# Mutations in a minibinder against an ABM domain-containing protein

The target was an ABM domain-containing protein from Actinomycetes, possibly a single domain of a longer chain. The binding site ran across its β-strands and took in neighbouring loops and the edge of a helix.

Target sequence: MRATWLKVVPDQLSRSLEFYRSSVLPELEQLDGFCSASLMVDHPACRRAVACSTFDSMDAMARNRDRATELRSRRVRELGAEVIDVAEFELAIAHLRVPELV

The binder was an 84-residue helical miniprotein.

Starting design: SMSDQEFNETLASTVIGAQIVVVLLRRGDISLYRALAALYQAKSQAETLIEVSRKKGDKLGLEFAEDAKESIEELIEATKKKLQ

Here is the predicted structure of the unmutated complex.
Amino acid sequence: MRATWLKVVPDQLSRSLEFYRSSVLPELEQLDGFCSASLMVDHPACRRAVACSTFDSMDAMARNRDRATELRSRRVRELGAEVIDVAEFELAIAHLRVPELV
Amino acid sequence: SMSDQEFNETLASTVIGAQIVVVLLRRGDISLYRALAALYQAKSQAETLIEVSRKKGDKLGLEFAEDAKESIEELIEATKKKLQ
């Protein structure tokens, strides 16, 4: 998983969500090994967000890092968004609660 | 009666949980049957958040919860197709 912490301007939230759906997601889908993406907002204040992207492997995530950084830098320039931090994580433990299947 | 913090935590765990299911599927670390069960659980959580948002008149929270439910429904349908 690659996580990006962002500052959000509440007055710009609707515009930012639309940009994420129309421009960011299609570009993420082109990244090598792309699996899924989400954008989470600290509701109701809406002053912070976390964008999460998952990939098929740590190797795939490493291979696409430079391209992902380039895309993020372009978005920061065009939108004036503020990136607080970016971090990459390996899935060490996954425990899912699932309904019992008989 | 759900607090804003509880709403955010439940929404985050719902969305991230669904993302982890997809990763586990692609790695072969979860069966399609268990993946579907986990995705249906995530859908139920999203439906709870929709109900909570409607009762509070929270238009933005409702938009977030509905988007999560729609995305999970797409994952469910995609996973079902692999069972053919």
């Amino acid at each position: 998983m690659r996580a990006t912490w962002l500052k959000v301007v509440p007055d710009q939230l609707s515009r930012s969500l639309e940009f994420y759906r129309s421009s960011v997601l299609p570009e993420l889908e082109q990244l090598d090994g792309f699996c899924s993406a989400s954008l989470m907002v600290d509701h109701p204040a809406c002053r912070r967000a976390v964008a999460c992207s998952t990939f098929d492997s740590m190797d795939a995530m490493a291979r696409n890092r430079d391209r992902a950084t380039e895309l993020r830098s372009r978005r920061v320039r065009e939108l004036g968004a503020e990136v607080i931090d970016v971090a990459e994580f390996e899935l060490a433990i996954a425990h899912l609660r699932v309904p019992e299947l008989v | 009666s759900m607090s804003d913090q509880e709403f955010n935590e439940t929404l985050a765990s719902t969305v991230i949980g669904a993302q982890i299911v997809v990763v586990l599927l692609r790695r072969g670390d979860i069966s399609l049957y268990r993946a579907l069960a986990a995705l249906y659980q995530a859908k139920s959580q999203a439906e709870t958040l929709i109900e909570v948002s409607r009762k509070k008149g929270d238009k933005l929270g409702l938009e977030f919860a509905e988007d999560a439910k729609e995305s999970i429904e797409e994952l469910i349908e995609a996973t079902k197709k692999k069972l053919q």

In the starting design, the binder's first helix lay across the target's strands, touching C35, S36, S38, M40, C52 and T54. Its second helix reached the target's C-terminal tail, and its third met H43 and R21.

All complexes described here were computed models, and every binding outcome was a prediction rather than a measurement. Each mutant was built from, and compared with, the best design so far, called the reference.

## D to Y at position 4

Changing D to Y at position 4 was predicted to improve binding. Near the start of the binder's first helix, D4 had rested against the target's P44, whereas Y4 lay against both P44 and H43. An aromatic ring offers a broad face to histidine and proline rings, which probably suited this loop better than a short, charged side chain. The mutant became the reference.

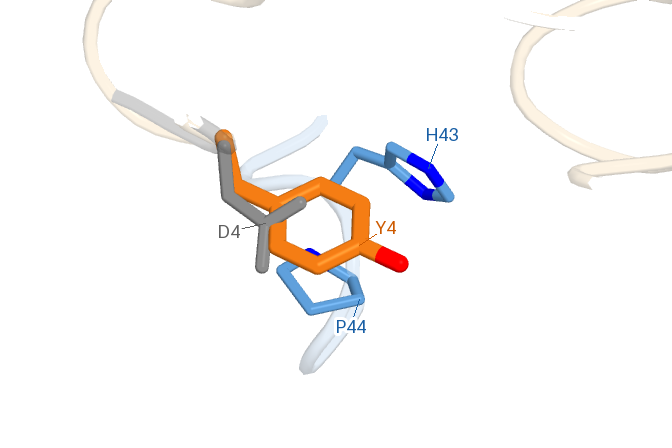
D to Y at binder position 4 beside target H43 and P44, with the old side chain gray, the new one orange and target residues blue. The close-ups each come from a single predicted structure, whose polar contacts are dashed; the text counts only contacts that most of the models share.

## A to V at position 18 and L to Q at position 60

With A to V at position 18 and L to Q at position 60, the design was expected to be a stronger binder. Position 18, in the first helix, had no lasting contact with the target before or after. In the third helix, L60 had touched the target's L13 and H43; Q60 gave up L13 but added a hydrogen bond to H43. The binder's Q19 also gained contact with target T54 and a hydrogen bond to the backbone of C52. A polar partner for H43 was a plausible benefit, but neither mutation was tested alone. Both were carried forward.

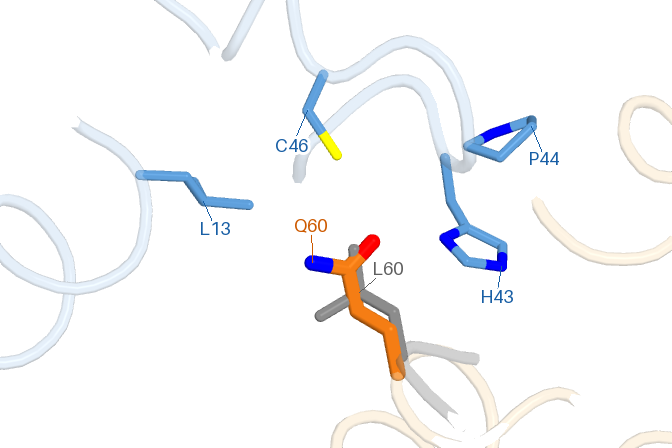
L to Q at binder position 60, with target L13, H43, P44 and C46.

## Q to H at position 60

Replacing Q with H at position 60 was predicted to impair binding. H60 only grazed the target's L13 and H43, and the hydrogen bond to H43 disappeared. A salt bridge gained between binder E63 and target R21 did not make up the difference. The rigid ring may have been unable to place a polar atom where the flexible amide could. Q60 stayed.

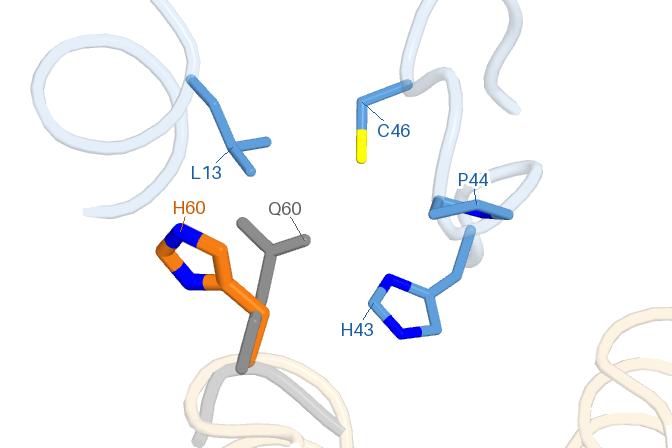
Q to H at binder position 60, with target L13, H43, P44 and C46.

## Y to F at position 4

Predicted binding was essentially unchanged by Y to F at position 4. F4 covered the target's H43 and P44 as Y4 had, suggesting that the ring mattered and the hydroxyl was dispensable. The reference kept Y4.

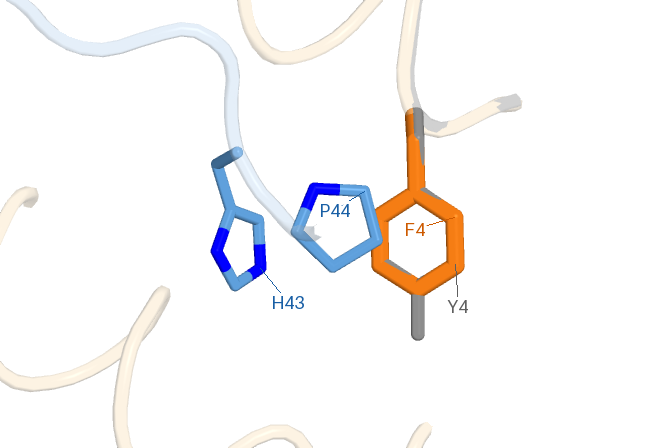
Y to F at binder position 4, beside target H43 and P44.

## D to E at position 58 and G to S at position 61

The mutant combining D to E at position 58 with G to S at position 61 was expected to be a weaker binder. D58, in the loop before the third helix, had nestled against the target's H43 and hydrogen-bonded to it; the longer E58 hardly reached it. S61 formed its own hydrogen bond to H43, which G61 had only brushed. However, binder F7 lost contact with H43, and binder I20 with target L91. The pair may have disturbed the fit around the histidine, though their effects could not be separated. Neither was kept.

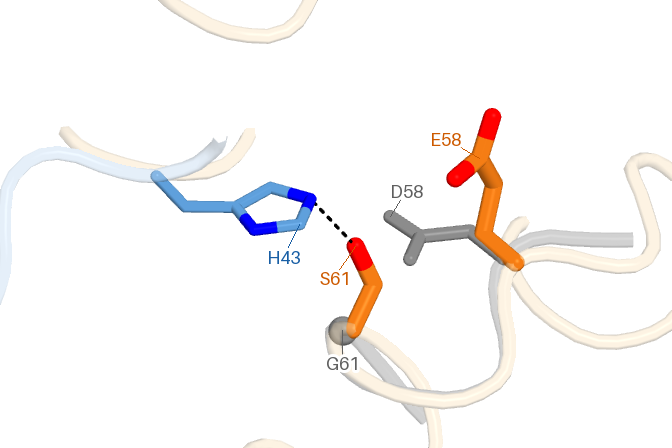
D to E at binder position 58 and G to S at position 61, around target H43.

## Y to E at position 33

Y to E at position 33 made no appreciable difference to predicted binding. Both side chains, on the second helix, only skimmed the target's L101, so there was probably little interaction to lose. Y33 remained.

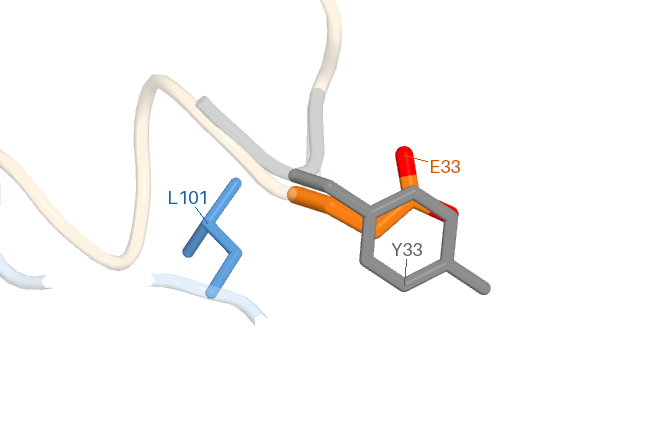
Y to E at binder position 33, near target L101.

## A to P at position 12

Substituting A with P at position 12 was predicted to impair binding severely. A12 had only lightly touched the target's M40, but the mutant yielded no reliable bound arrangement, so its contacts could not be read. Proline lacks the backbone NH needed for helical hydrogen bonding, and it probably distorted the helix that carried most of the interface. The mutation was dropped.

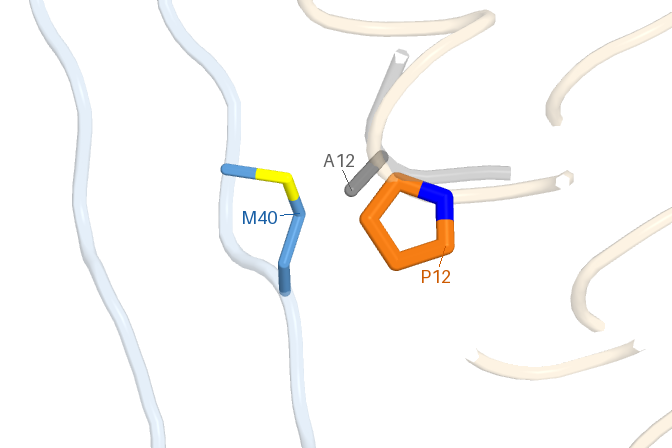
A to P at binder position 12, near target M40.

## D to E at position 67

After D to E at position 67, the design was expected to bind about as well as the reference. Either acid formed a salt bridge from the third helix to the target's R21, whose long, flexible side chain presumably accommodated the extra methylene. D67 was retained.

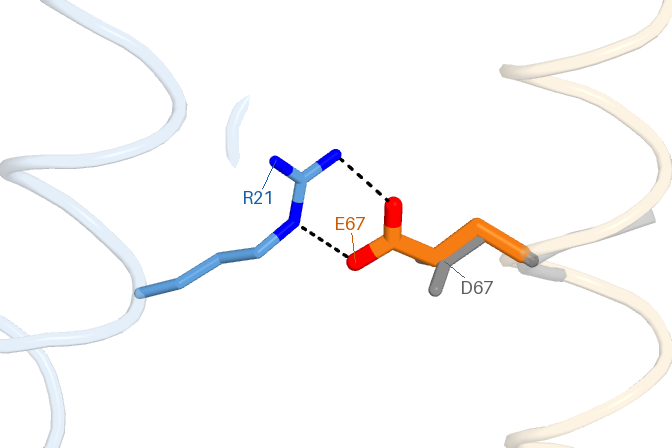
D to E at binder position 67, opposite target R21.

## I to A at position 20

Trimming I to A at position 20 left predicted binding about level. I20, in the first helix, had leaned on the target's L91, while A20 made only glancing contact with L91 and A94. Elsewhere, binder I16 lost target C52 and binder Q41 gained target R97. Isoleucine apparently contributed little here, and the reference did not change.

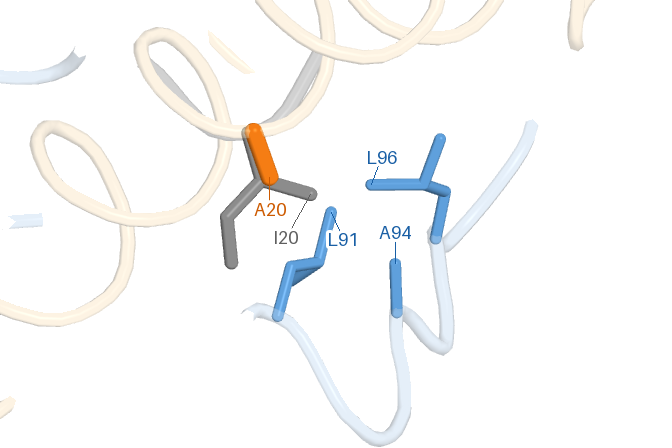
I to A at binder position 20, with target L91, A94 and L96.

## I to W at position 20

The mutant with I to W at position 20 was expected to be a stronger binder. W20 kept the contact with target L91 and extended to M1 and E90. Binder Q19 also gained M1 while losing T54, and binder I16 lost C52. The large indole seemed to span a space between the target's first strand and its C-terminal loop that neither isoleucine nor alanine could fill. This became the new reference.

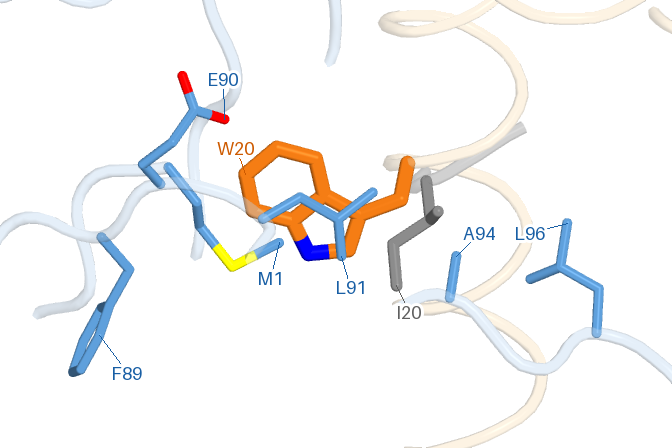
I to W at binder position 20, with target M1, F89, E90, L91, A94 and L96.

## Q to M at position 19 and A to L at position 38

Together, Q to M at position 19 and A to L at position 38 had little effect on predicted binding. Q19 had touched the target's M1 and hydrogen-bonded to S36, S38 and the backbone of C52. M19 instead lay along S36, A37, S38, C52, S53 and T54. On the second helix, L38 settled against target L96, which A38 had scarcely reached. Binder I16 regained target C52, while binder V22 lost target C35. The added packing brought no net benefit, and neither mutation was adopted.

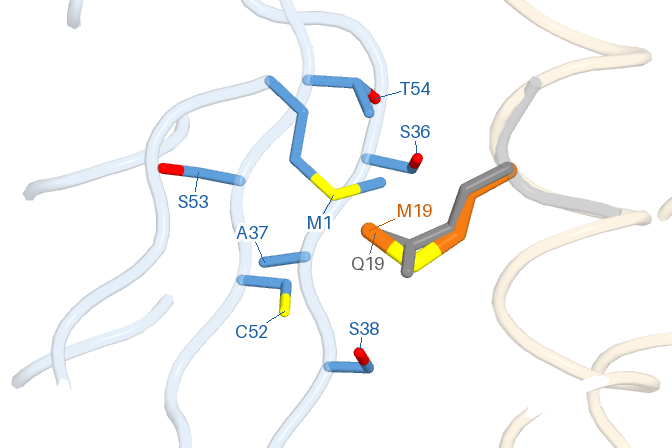
Q to M at binder position 19, with target M1, S36, A37, S38, C52, S53 and T54.

## Q to M at position 19

On its own, Q to M at position 19 was also predicted to be neutral. M19 covered the same strand residues and kept M1, while binder V22 again lost target C35. Broader packing may have roughly offset the missing hydrogen bonds. Q19 stayed.

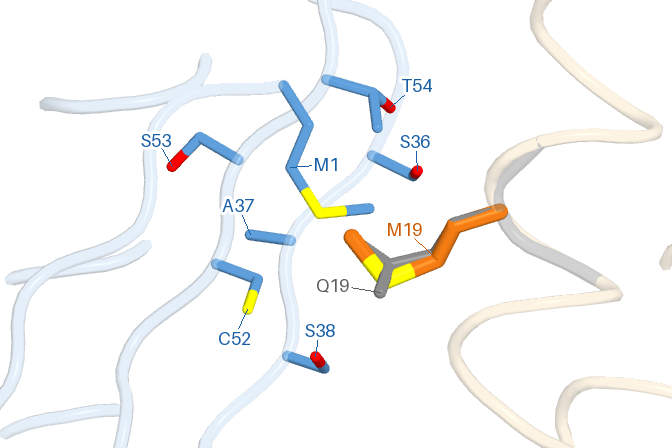
Q to M at binder position 19, against target M1, S36, A37, S38, C52, S53 and T54.

## Q to F at position 41

No clear change in binding was predicted for Q to F at position 41. On the second helix, Q41 had been at the fringe of the target's R97 and V98, and F41 pressed against R97. Aromatic rings can pair well with arginine, but this peripheral contact apparently added little and was not kept.

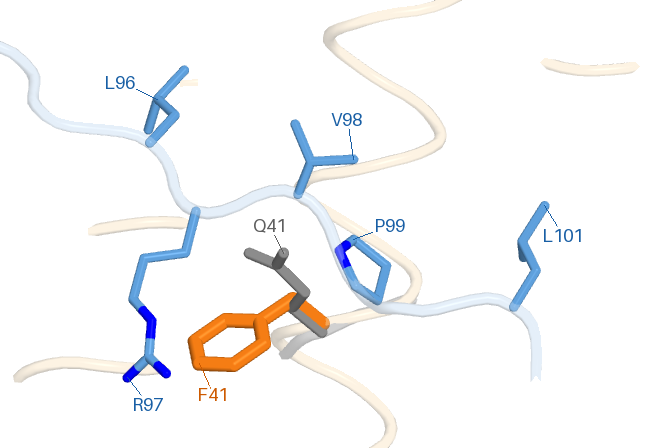
Q to F at binder position 41, with target L96, R97, V98, P99 and L101.

## Q to M at position 19 and Y to E at position 33

Pairing Q to M at position 19 with Y to E at position 33 gave a mutant expected to match the reference. M19 again traded hydrogen bonds for packing on the strands, and binder I16 regained target C52. Neither residue at position 33 held a persistent target contact. Individually neutral mutations thus stayed neutral together, and the reference stood.

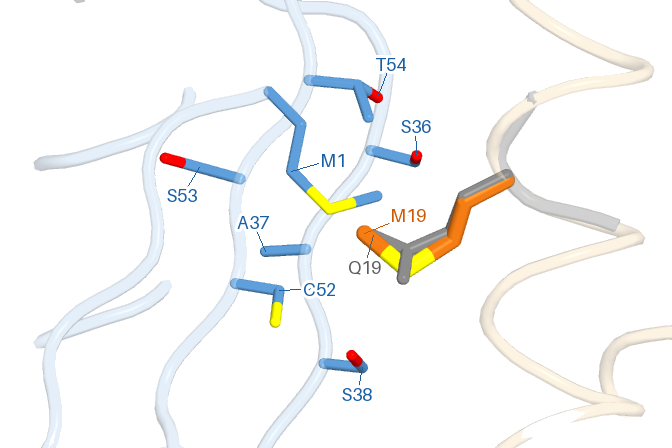
Q to M at binder position 19, facing target M1, S36, A37, S38, C52, S53 and T54.

## Q to M at position 19 and A to V at position 46

Predicted binding held steady with Q to M at position 19 and A to V at position 46. M19 repeated its strand contacts, and binder V22 lost target C35. Position 46, in the second helix, stayed off the interface with either side chain, which probably explained why the pair behaved like M19 alone. Neither was carried forward.

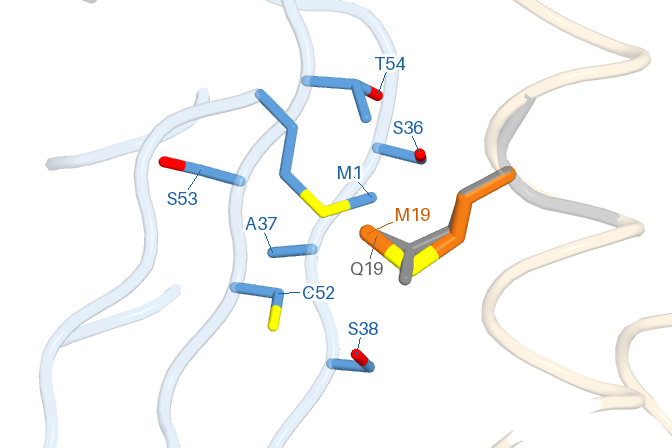
Q to M at binder position 19, alongside target M1, S36, A37, S38, C52, S53 and T54.

## Q to D at position 19 and R to K at position 26

The combination of Q to D at position 19 and R to K at position 26 was expected to bind comparably to the reference. D19 preserved the hydrogen bonds to target S36 and S38 and touched T54, but lost M1 and the C52 backbone. Further along the first helix, K26 kept R26's contact with target C35 but lacked its salt bridge to D56 and hydrogen bond to the F34 backbone. New contacts from binder V22 to target S36 and binder R27 to target D56 may have compensated. The reference was retained.

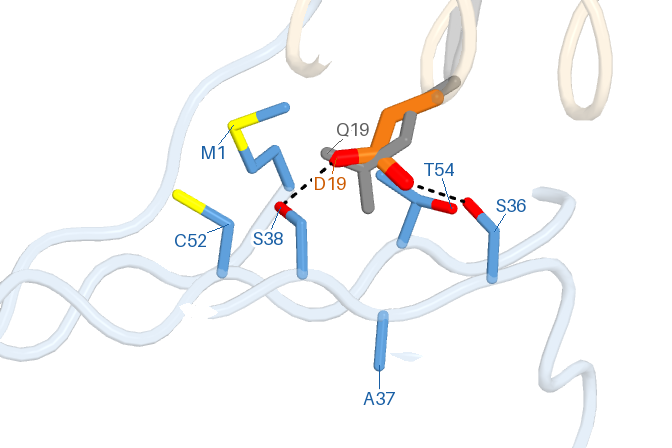
Q to D at binder position 19, with target M1, S36, A37, S38, C52 and T54.

## The final design

The best design carried D to Y at position 4, A to V at position 18, I to W at position 20 and L to Q at position 60. It was expected to be a far stronger binder than the starting design, and its interface was modelled with confidence.

Final design: SMSYQEFNETLASTVIGVQWVVVLLRRGDISLYRALAALYQAKSQAETLIEVSRKKGDKQGLEFAEDAKESIEELIEATKKKLQ

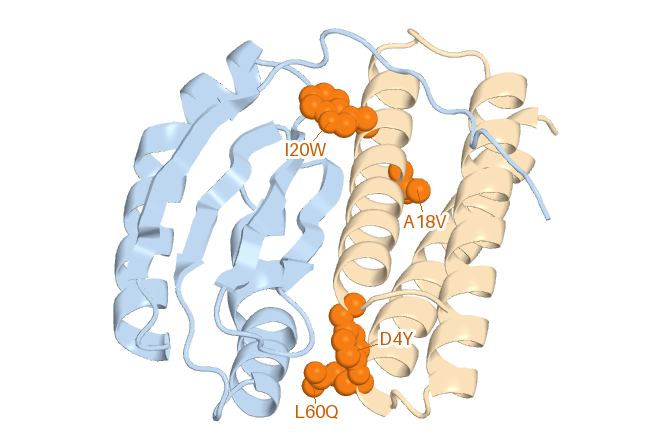
The final complex, with the target pale blue, the binder pale orange and side chains that differ from the start as orange spheres.

## What the predictions favored

The predictions favored an unbroken first helix across the target's strands, with an aromatic ring at binder position 4 against target H43 and P44, and tryptophan at position 20 against target M1, E90 and L91. The binder's I16 and V21 through L24 supplied further nonpolar contacts, and R26 and R27 formed salt bridges to target D56 and E90, although none of these was mutated alone.

The target's H43 was a focal point, enclosed by binder Y4, F7 and F64 and hydrogen-bonded by N8, D58 and Q60. Binder position 19 tolerated either hydrogen bonding or methionine packing, and either acid at position 67 served target R21. Mutations in the second helix offered no predicted gain. The changes to avoid were histidine at position 60, E58 combined with S61 and, above all, proline at position 12 within the first helix.